Biochemist: What are the two sequences?

Structural biologist: The target is the iron-sulfur cluster insertion protein ErpA from Acetoanaerobium: MSITVDKKASDELKSILSEKNINTDTLRIFLSGMGSSGPMFNLAQDEAKDSDLKVEFEGLNFVVDKTLVSQYDGFEVLYVEQGDMGGVYVQALNVGESSGCSSCSGCS

The starting design is an 85-residue minibinder: SKVFMFVIVKLGPKYVIFTNAYELDEDEEMSYEGEDVEIRAWVEDRRIRVYIRVGDKEYEVSVAKDGEVELDEDITVYVRGRINN

Backbone model:
């Protein structure tokens, strides 16, 4: 399972899409830039392609290019609260893959 | 110092969602590039800024709090977020 979706995040996405009368059930995870805390991933409406990994969660389809899955080992769609604000947050499981072996790997 | 930015850009039948609850410094931006479309979102002067280019047309919107802005007949931006500095 390469995409994990939190129920509260899914509920928030559905609420927002319904509130804005957006009729889609397919959301693509894409790399939107690099911040000071690492890569930033966000969502866009798109159609699933043969090159995608696809996961359905409660009526929404989440897609992501398999090459991104290979690079980052998977993704989580989470709901995060901070102070009086909260929102959906997409993060990769492994943001250190590109450098190889800095510290984390259990290579002998 | 934290900024939560939730931006939906609807372009006719297509839309892009910047949904995140992570920190953005004022020098950082999120972007989307599609076919003949460029969208950038960032924080500037305690406002959420969104730049949109569709073909030859460019749009920029700036909001301090939640809002919905119709930029053209088939281009709408919904912004949700607040700068907490």
């Amino acid at each position: 399972m390469s995409i994990t979706v939190d129920k509260k995040a899914s509920d928030e996405l559905k609420s927002i899409l319904s509130e804005k009368n957006i009729n889609t059930d397919t959301l693509r995870i894409f790399l939107s830039g690099m911040g000071s805390s690492g890569p930033m991933f966000n969502l866009a409406q798109d159609e699933a392609k043969d090159s995608d990994l696809k996961v359905e969660f409660e009526g929404l389809n989440f897609v992501v290019d398999k090459t991104l899955v290979s690079q980052y080992d998977g993704f989580e769609v989470l709901y995060v609260e901070q102070g009086d604000m909260g929102g959906v947050y997409v993060q990769a499981l492994n943001v250190g893959e590109s450098s190889g072996c800095s510290s984390c790997s259990g290579c002998s | 110092s934290k900024v939560f930015m939730f931006v939906i850009v609807k372009l006719g039948p297509k839309y892009v969602i910047f949904t995140n609850a992570y920190e953005l410094d004022e020098d950082e931006e999120m972007s989307y590039e599609g076919e003949d479309v460029e969208i950038r979102a960032w924080v500037e002067d305690r406002r959420i800024r969104v730049y949109i280019r569709v073909g030859d047309k460019e749009y920029e919107v700036s909001v301090a709090k939640d809002g919905e802005v119709e930029l053209d007949e088939d281009i709408t931006v919904y912004v949700r977020g607040r700068i907490n500095n």

Biochemist: Where do they meet?

Structural biologist: The binder's second strand pairs with the target strand around N42 to Q45, and its third with target S32. Nearby lie a target helix bearing L13, I16, L17 and K20, a patch formed by F30, M40 and A44, and a stretch from V80 to Y89. All structures and binding changes here are computed predictions, not observations.

Biochemist: The first design changes F to S at position 4 and T to S at position 19. What happens?

Structural biologist: Binder F4 rests on target Q82 and M85, while T19 touches target V88 and makes a backbone hydrogen bond to N42. The pair is predicted to be neutral, so the start remains the baseline. S4 loses most of the ring's contact, but S19 keeps the N42 bond and adds one to the V88 backbone, which may compensate.

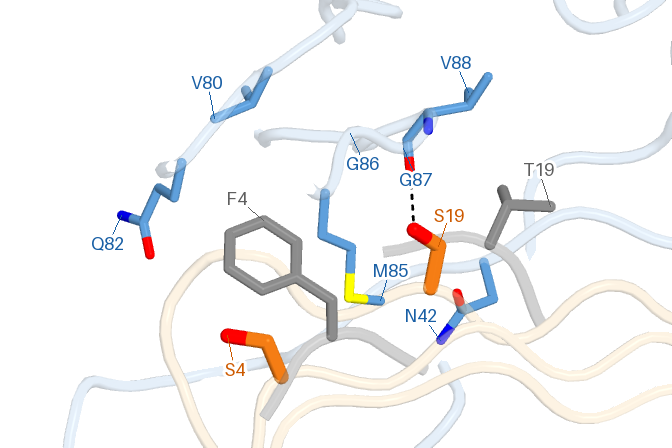
F to S at position 4 and T to S at position 19, near target N42, Q82, M85 and V88, with old side chains gray, new ones orange and target residues blue. These views use one predicted model apiece and draw its polar contacts as dashes; the text follows the consensus of the predictions, so the two can differ.

Biochemist: What about G to Y at position 34?

Structural biologist: Binder G34, in the third strand, has no stable contact. Predicted binding is essentially unchanged, and the baseline stays. The tyrosine reaches target F30 and A44, but the binder shifts and its Y15 leaves target L17, I22 and T24, so gains and losses plausibly cancel.

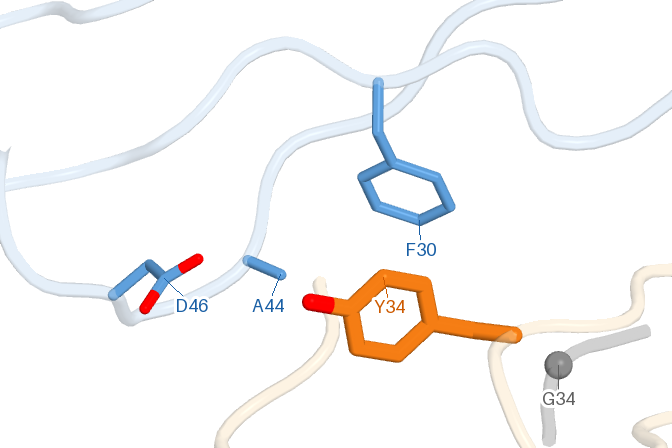
G to Y at position 34, near target F30 and A44, with the old binder overlaid on the new pose.

Biochemist: And F to L at position 6, T to I at position 19 and Y to F at position 22?

Structural biologist: Binder F6 lies against target I16, T19 bonds to N42, and the loop residue Y22 touches Y89. This design is predicted to bind more tightly and becomes the baseline. L6 now meets target M85 and G87, I19 only grazes N42, and F22 covers V80, Q82 and Y89.

The second strand also appears to slide by one residue, leaving binder V16, F18 and N20 bonded to target Q45, L43 and N42. That arrangement may fit the hydrophobic surface better, though no single substitution can take the credit.

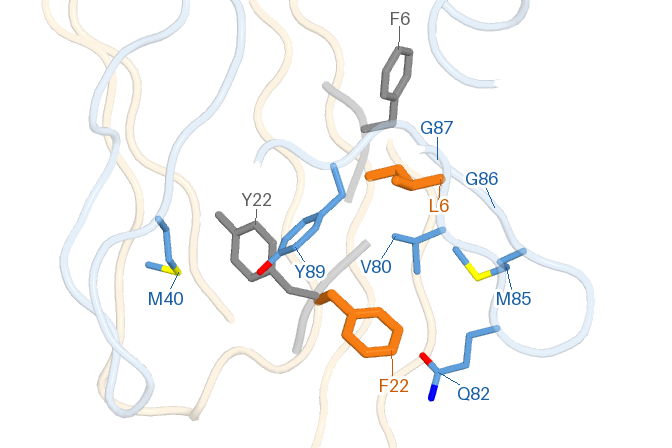
F to L at position 6 and Y to F at position 22, near target V80, Q82, M85, G87 and Y89.

Biochemist: How about Y to R at position 15, N to F at position 20 and Y to F at position 78?

Structural biologist: Binder Y15 touches target Q45, N20 hydrogen-bonds to N42 and the V88 backbone, and Y78 leans on K20. The predicted effect is neutral, so none is kept. R15 hardly reaches Q45, and F78 still meets K20. F20 keeps the backbone bond to N42 and trades the V88 bond for nonpolar contact, perhaps an even exchange.

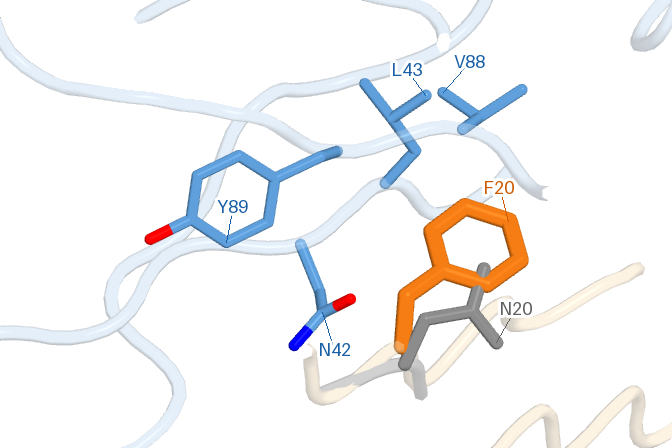
N to F at position 20, near target N42 and V88.

Biochemist: What follows from V to Y at position 16, D to Q at position 25 and R to T at position 80?

Structural biologist: Binder V16 sits against target I22 and pairs with the Q45 backbone, D25 brushes S36, and R80 lies on M85. Together the substitutions are predicted to impair binding and are dropped. Y16 loses both interactions, T80 has no lasting contact, and Q25 changes little. The ring may be too bulky for the strand pairing, but losing the arginine could also matter.

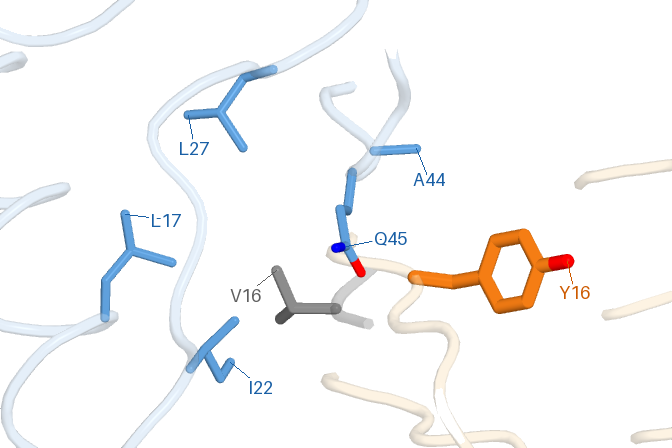
V to Y at position 16, near target I22, A44 and Q45.

Biochemist: And F to Y at position 4 with E to H at position 28?

Structural biologist: Binder F4 contacts target Q82, M85 and G86. E28 lies against the target's G35 and S36 loop, hydrogen-bonding to the S36 backbone. This pair is expected to reduce affinity, so the baseline holds. Y4 still finds M85, G86 and G87, whereas H28 loses the loop. The missing carboxylate, a good acceptor for a backbone NH, is the likelier cause.

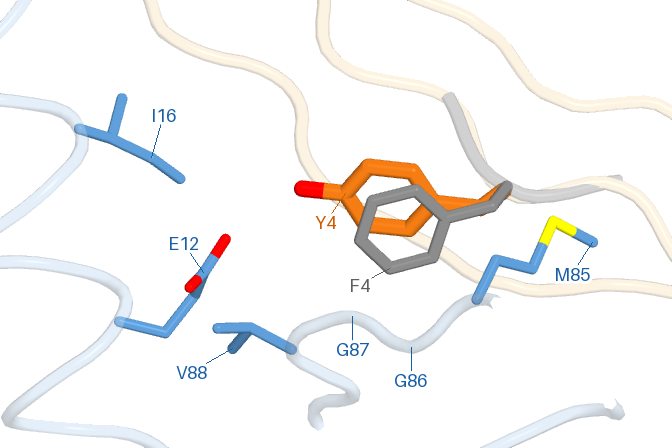
F to Y at position 4, near target M85, G86 and G87, with the old binder overlaid on the new pose.

Biochemist: What does V to I at position 16 do alone?

Structural biologist: The valine touches target I22 and pairs with Q45. Isoleucine is predicted to improve binding and joins the baseline. It preserves both interactions and also reaches target L17. One extra carbon probably fills space beside the helix, while the branched shape still suits a strand.

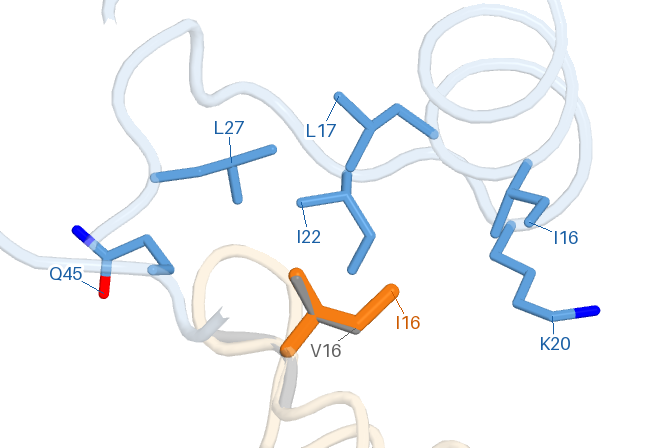
V to I at position 16, near target L17, I22 and Q45.

Biochemist: And F to D at position 18?

Structural biologist: Binder F18 nestles against target L13, I16 and L43, and pairs with the L43 backbone. The design is predicted to bind far more weakly and is discarded. D18 only skims N42 and L43, and binder L6 and K10 lose contacts too. Aspartate probably leaves a hydrophobic hollow empty while bringing a charge where water cannot easily stabilize it.

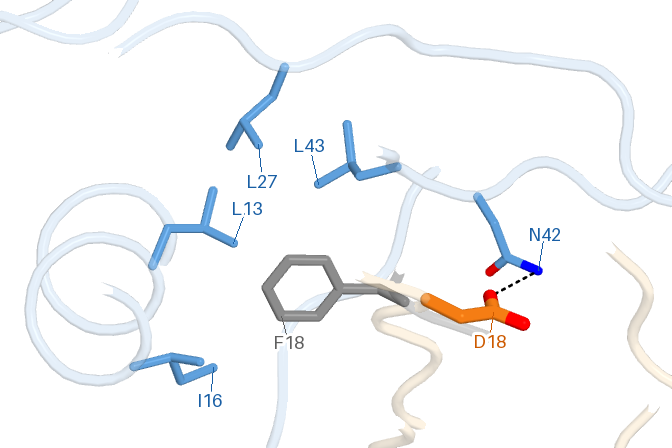
F to D at position 18, near target L13, I16 and L43.

Biochemist: How do F to V at position 4 and K to R at position 10 fare?

Structural biologist: Binder F4 rests on target Q82 and M85, while K10 touches I22 and hydrogen-bonds to the K20 backbone. They are predicted to be neutral and are not carried forward. V4 keeps both contacts, and R10 keeps I22 without the bond. Position 4 seems not to need a ring.

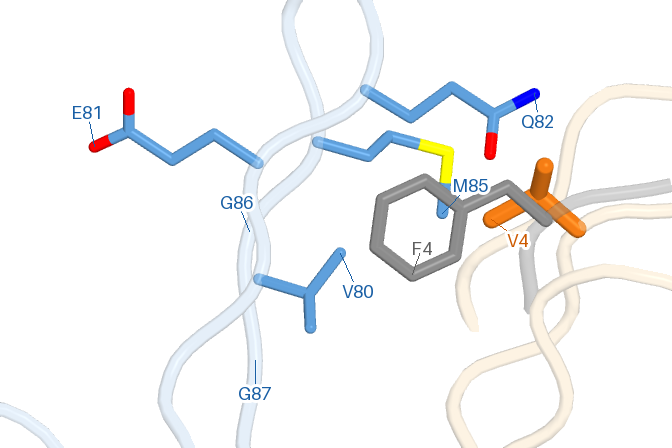
F to V at position 4, near target Q82 and M85.

Biochemist: What about K to G at position 14 with F to Y at position 22?

Structural biologist: Binder K14 touches target Q45 and forms a salt bridge with E47, while F22 lies on V80 and Y89. The predicted effect is negative, leaving the baseline in place. Y22 keeps those contacts and adds Q82, but G14 loses the bridge, and binder L6 leaves target M85 and G87. Glycine may loosen its loop, though its effect isn't isolated.

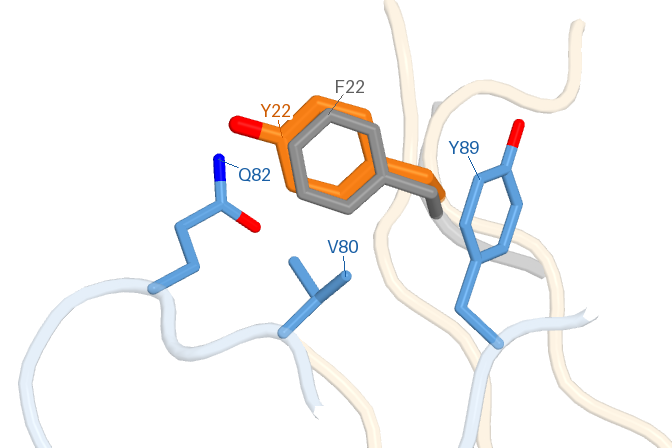
F to Y at position 22, near target V80, Q82 and Y89.

Biochemist: And L to D at position 6?

Structural biologist: Binder L6, in the first strand, contacts target M85 and G87. Aspartate is predicted to be strongly deleterious and is rejected. It scarcely touches target I16, and the binder shifts, with its I17 pairing with target L43 as at the start. A nonpolar side chain here probably helps hold the newer strand alignment.

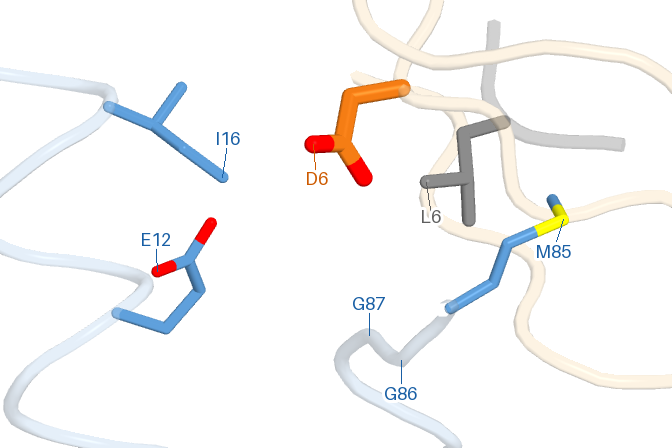
L to D at position 6, near target I16, M85 and G87.

Biochemist: What comes of M to V at position 30 and Y to D at position 32?

Structural biologist: In the binder's third strand, M30 covers target M40, and Y32 covers F30 and A44. The pair is expected to reduce affinity sharply and is not kept. No reliable bound arrangement emerges, so new contacts can't be described. Replacing a ring with a charge over that nonpolar patch is a plausible cause.

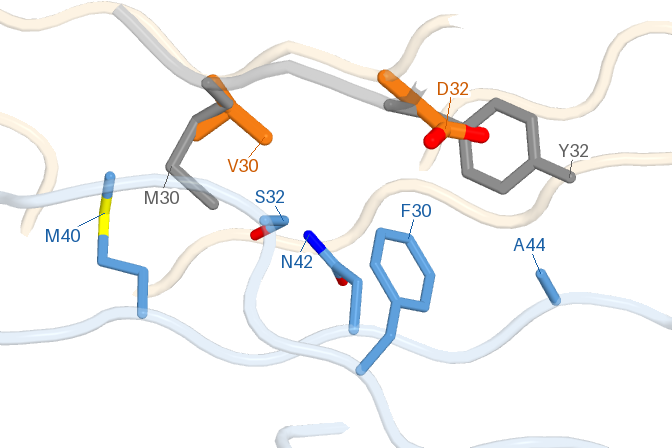
M to V at position 30 and Y to D at position 32, near target F30, M40 and A44.

Biochemist: How about Y to R at position 15, now with V to I at position 79?

Structural biologist: Binder Y15 touches target Q45, and V79 has no persistent target contact. This combination is predicted to be beneficial and becomes the baseline. Yet R15 merely brushes I22 and Q45, I79 stays off the target, and binder K14 loses its salt bridge. The contacts don't explain the gain, and R15 appeared earlier in a neutral design.

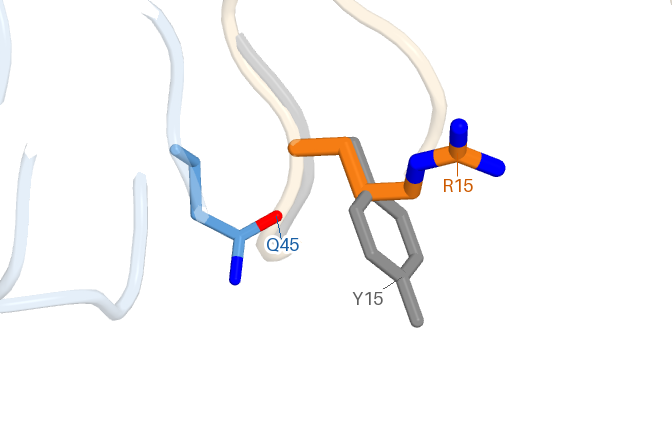
Y to R at position 15, near target Q45.

Biochemist: And N to S at position 20, F to E at position 22 and M to V at position 30?

Structural biologist: Binder N20 bonds to target N42 and V88, F22 spans V80, G87, V88 and Y89, and M30 touches S32 and M40. The design is predicted to bind more weakly, so the baseline stands. S20 loses the V88 bond and E22 retains only Y89, probably a poor use of that hydrophobic surface. V30 keeps both contacts, which points toward D32 as the earlier pair's problem.

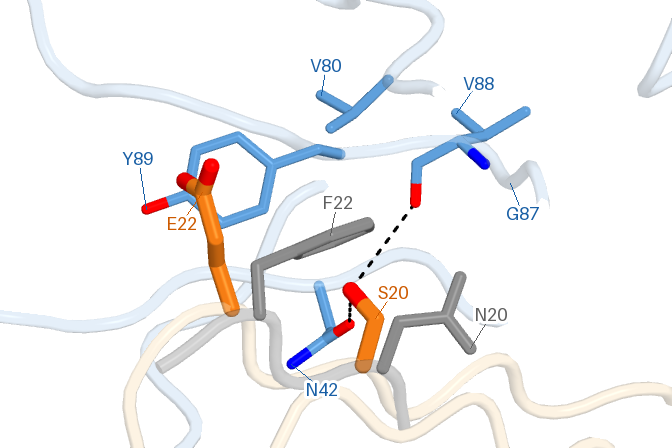
N to S at position 20 and F to E at position 22, near target N42, V80, V88 and Y89.

Biochemist: What about I to V at position 16 with F to Y at position 22?

Structural biologist: Binder I16 touches target L17 and I22 and pairs with Q45, while F22 spans the patch from V80 to Y89. Predicted binding is about the same, and neither is adopted. V16 gives up L17, and Y22 keeps V80 and Y89. Either ring seems acceptable, and isoleucine's earlier advantage may depend on the surrounding sequence.

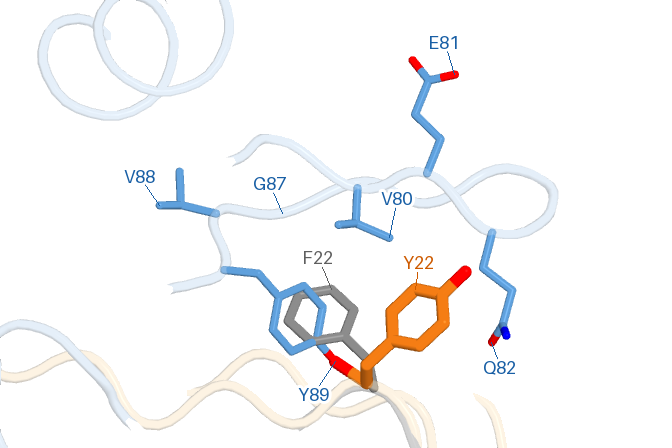
F to Y at position 22, near target V80 and Y89.

Biochemist: And D to L at position 25, S to M at position 31 and N to D at position 84?

Structural biologist: Binder D25 hydrogen-bonds to target S36, S31 pairs with the S32 backbone, and N84 has no regular contact. The predicted effect is neutral, so the baseline is unchanged. L25 loses the bond, and D84 stays clear of the target. M31 preserves the pairing, presumably because it uses only backbone atoms.

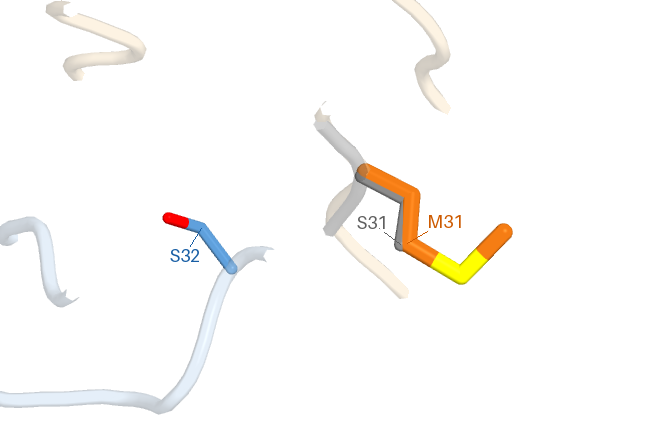
S to M at position 31, near target S32.

Biochemist: Which design is best overall?

Structural biologist: The one carrying L6, R15, I16, I19, F22 and I79, which is predicted to bind far more tightly than the start, with a confidently modelled interface: SKVFMLVIVKLGPKRIIFINAFELDEDEEMSYEGEDVEIRAWVEDRRIRVYIRVGDKEYEVSVAKDGEVELDEDITVYIRGRINN

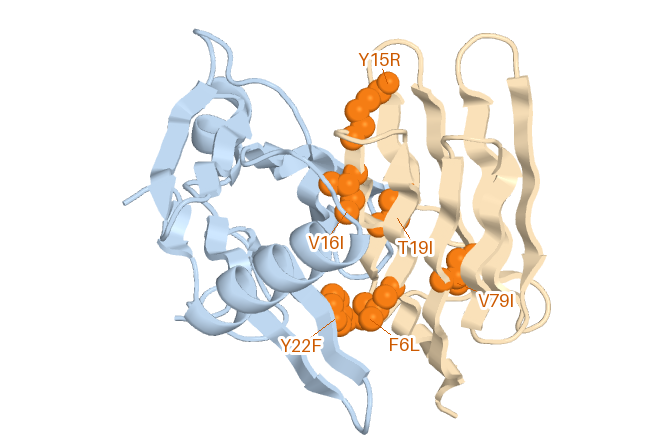
The whole final complex, with the target pale blue, the binder pale orange and side chains that differ from the start as orange spheres.

Biochemist: So what does this target want from a binder?

Structural biologist: The predictions favor backbone pairing with target L43, Q45 and S32, flanked by hydrophobic side chains. The clearest cases are binder F18 against target L13, I16 and L43, and binder L6 against M85 and G87. Position 16 suits a branched aliphatic residue, with isoleucine reaching target L17.

Evidence from combined substitutions also favors an aromatic at binder position 22 over target V80 and Y89, binder Y32 over F30 and A44, and binder E28 beside the S36 loop. Binder positions 4, 25 and 31 look tolerant. The predictions argue against acidic residues at 6 and 18 and, less conclusively, against them at 22 and 32, a bulky ring at 16 or glycine at 14.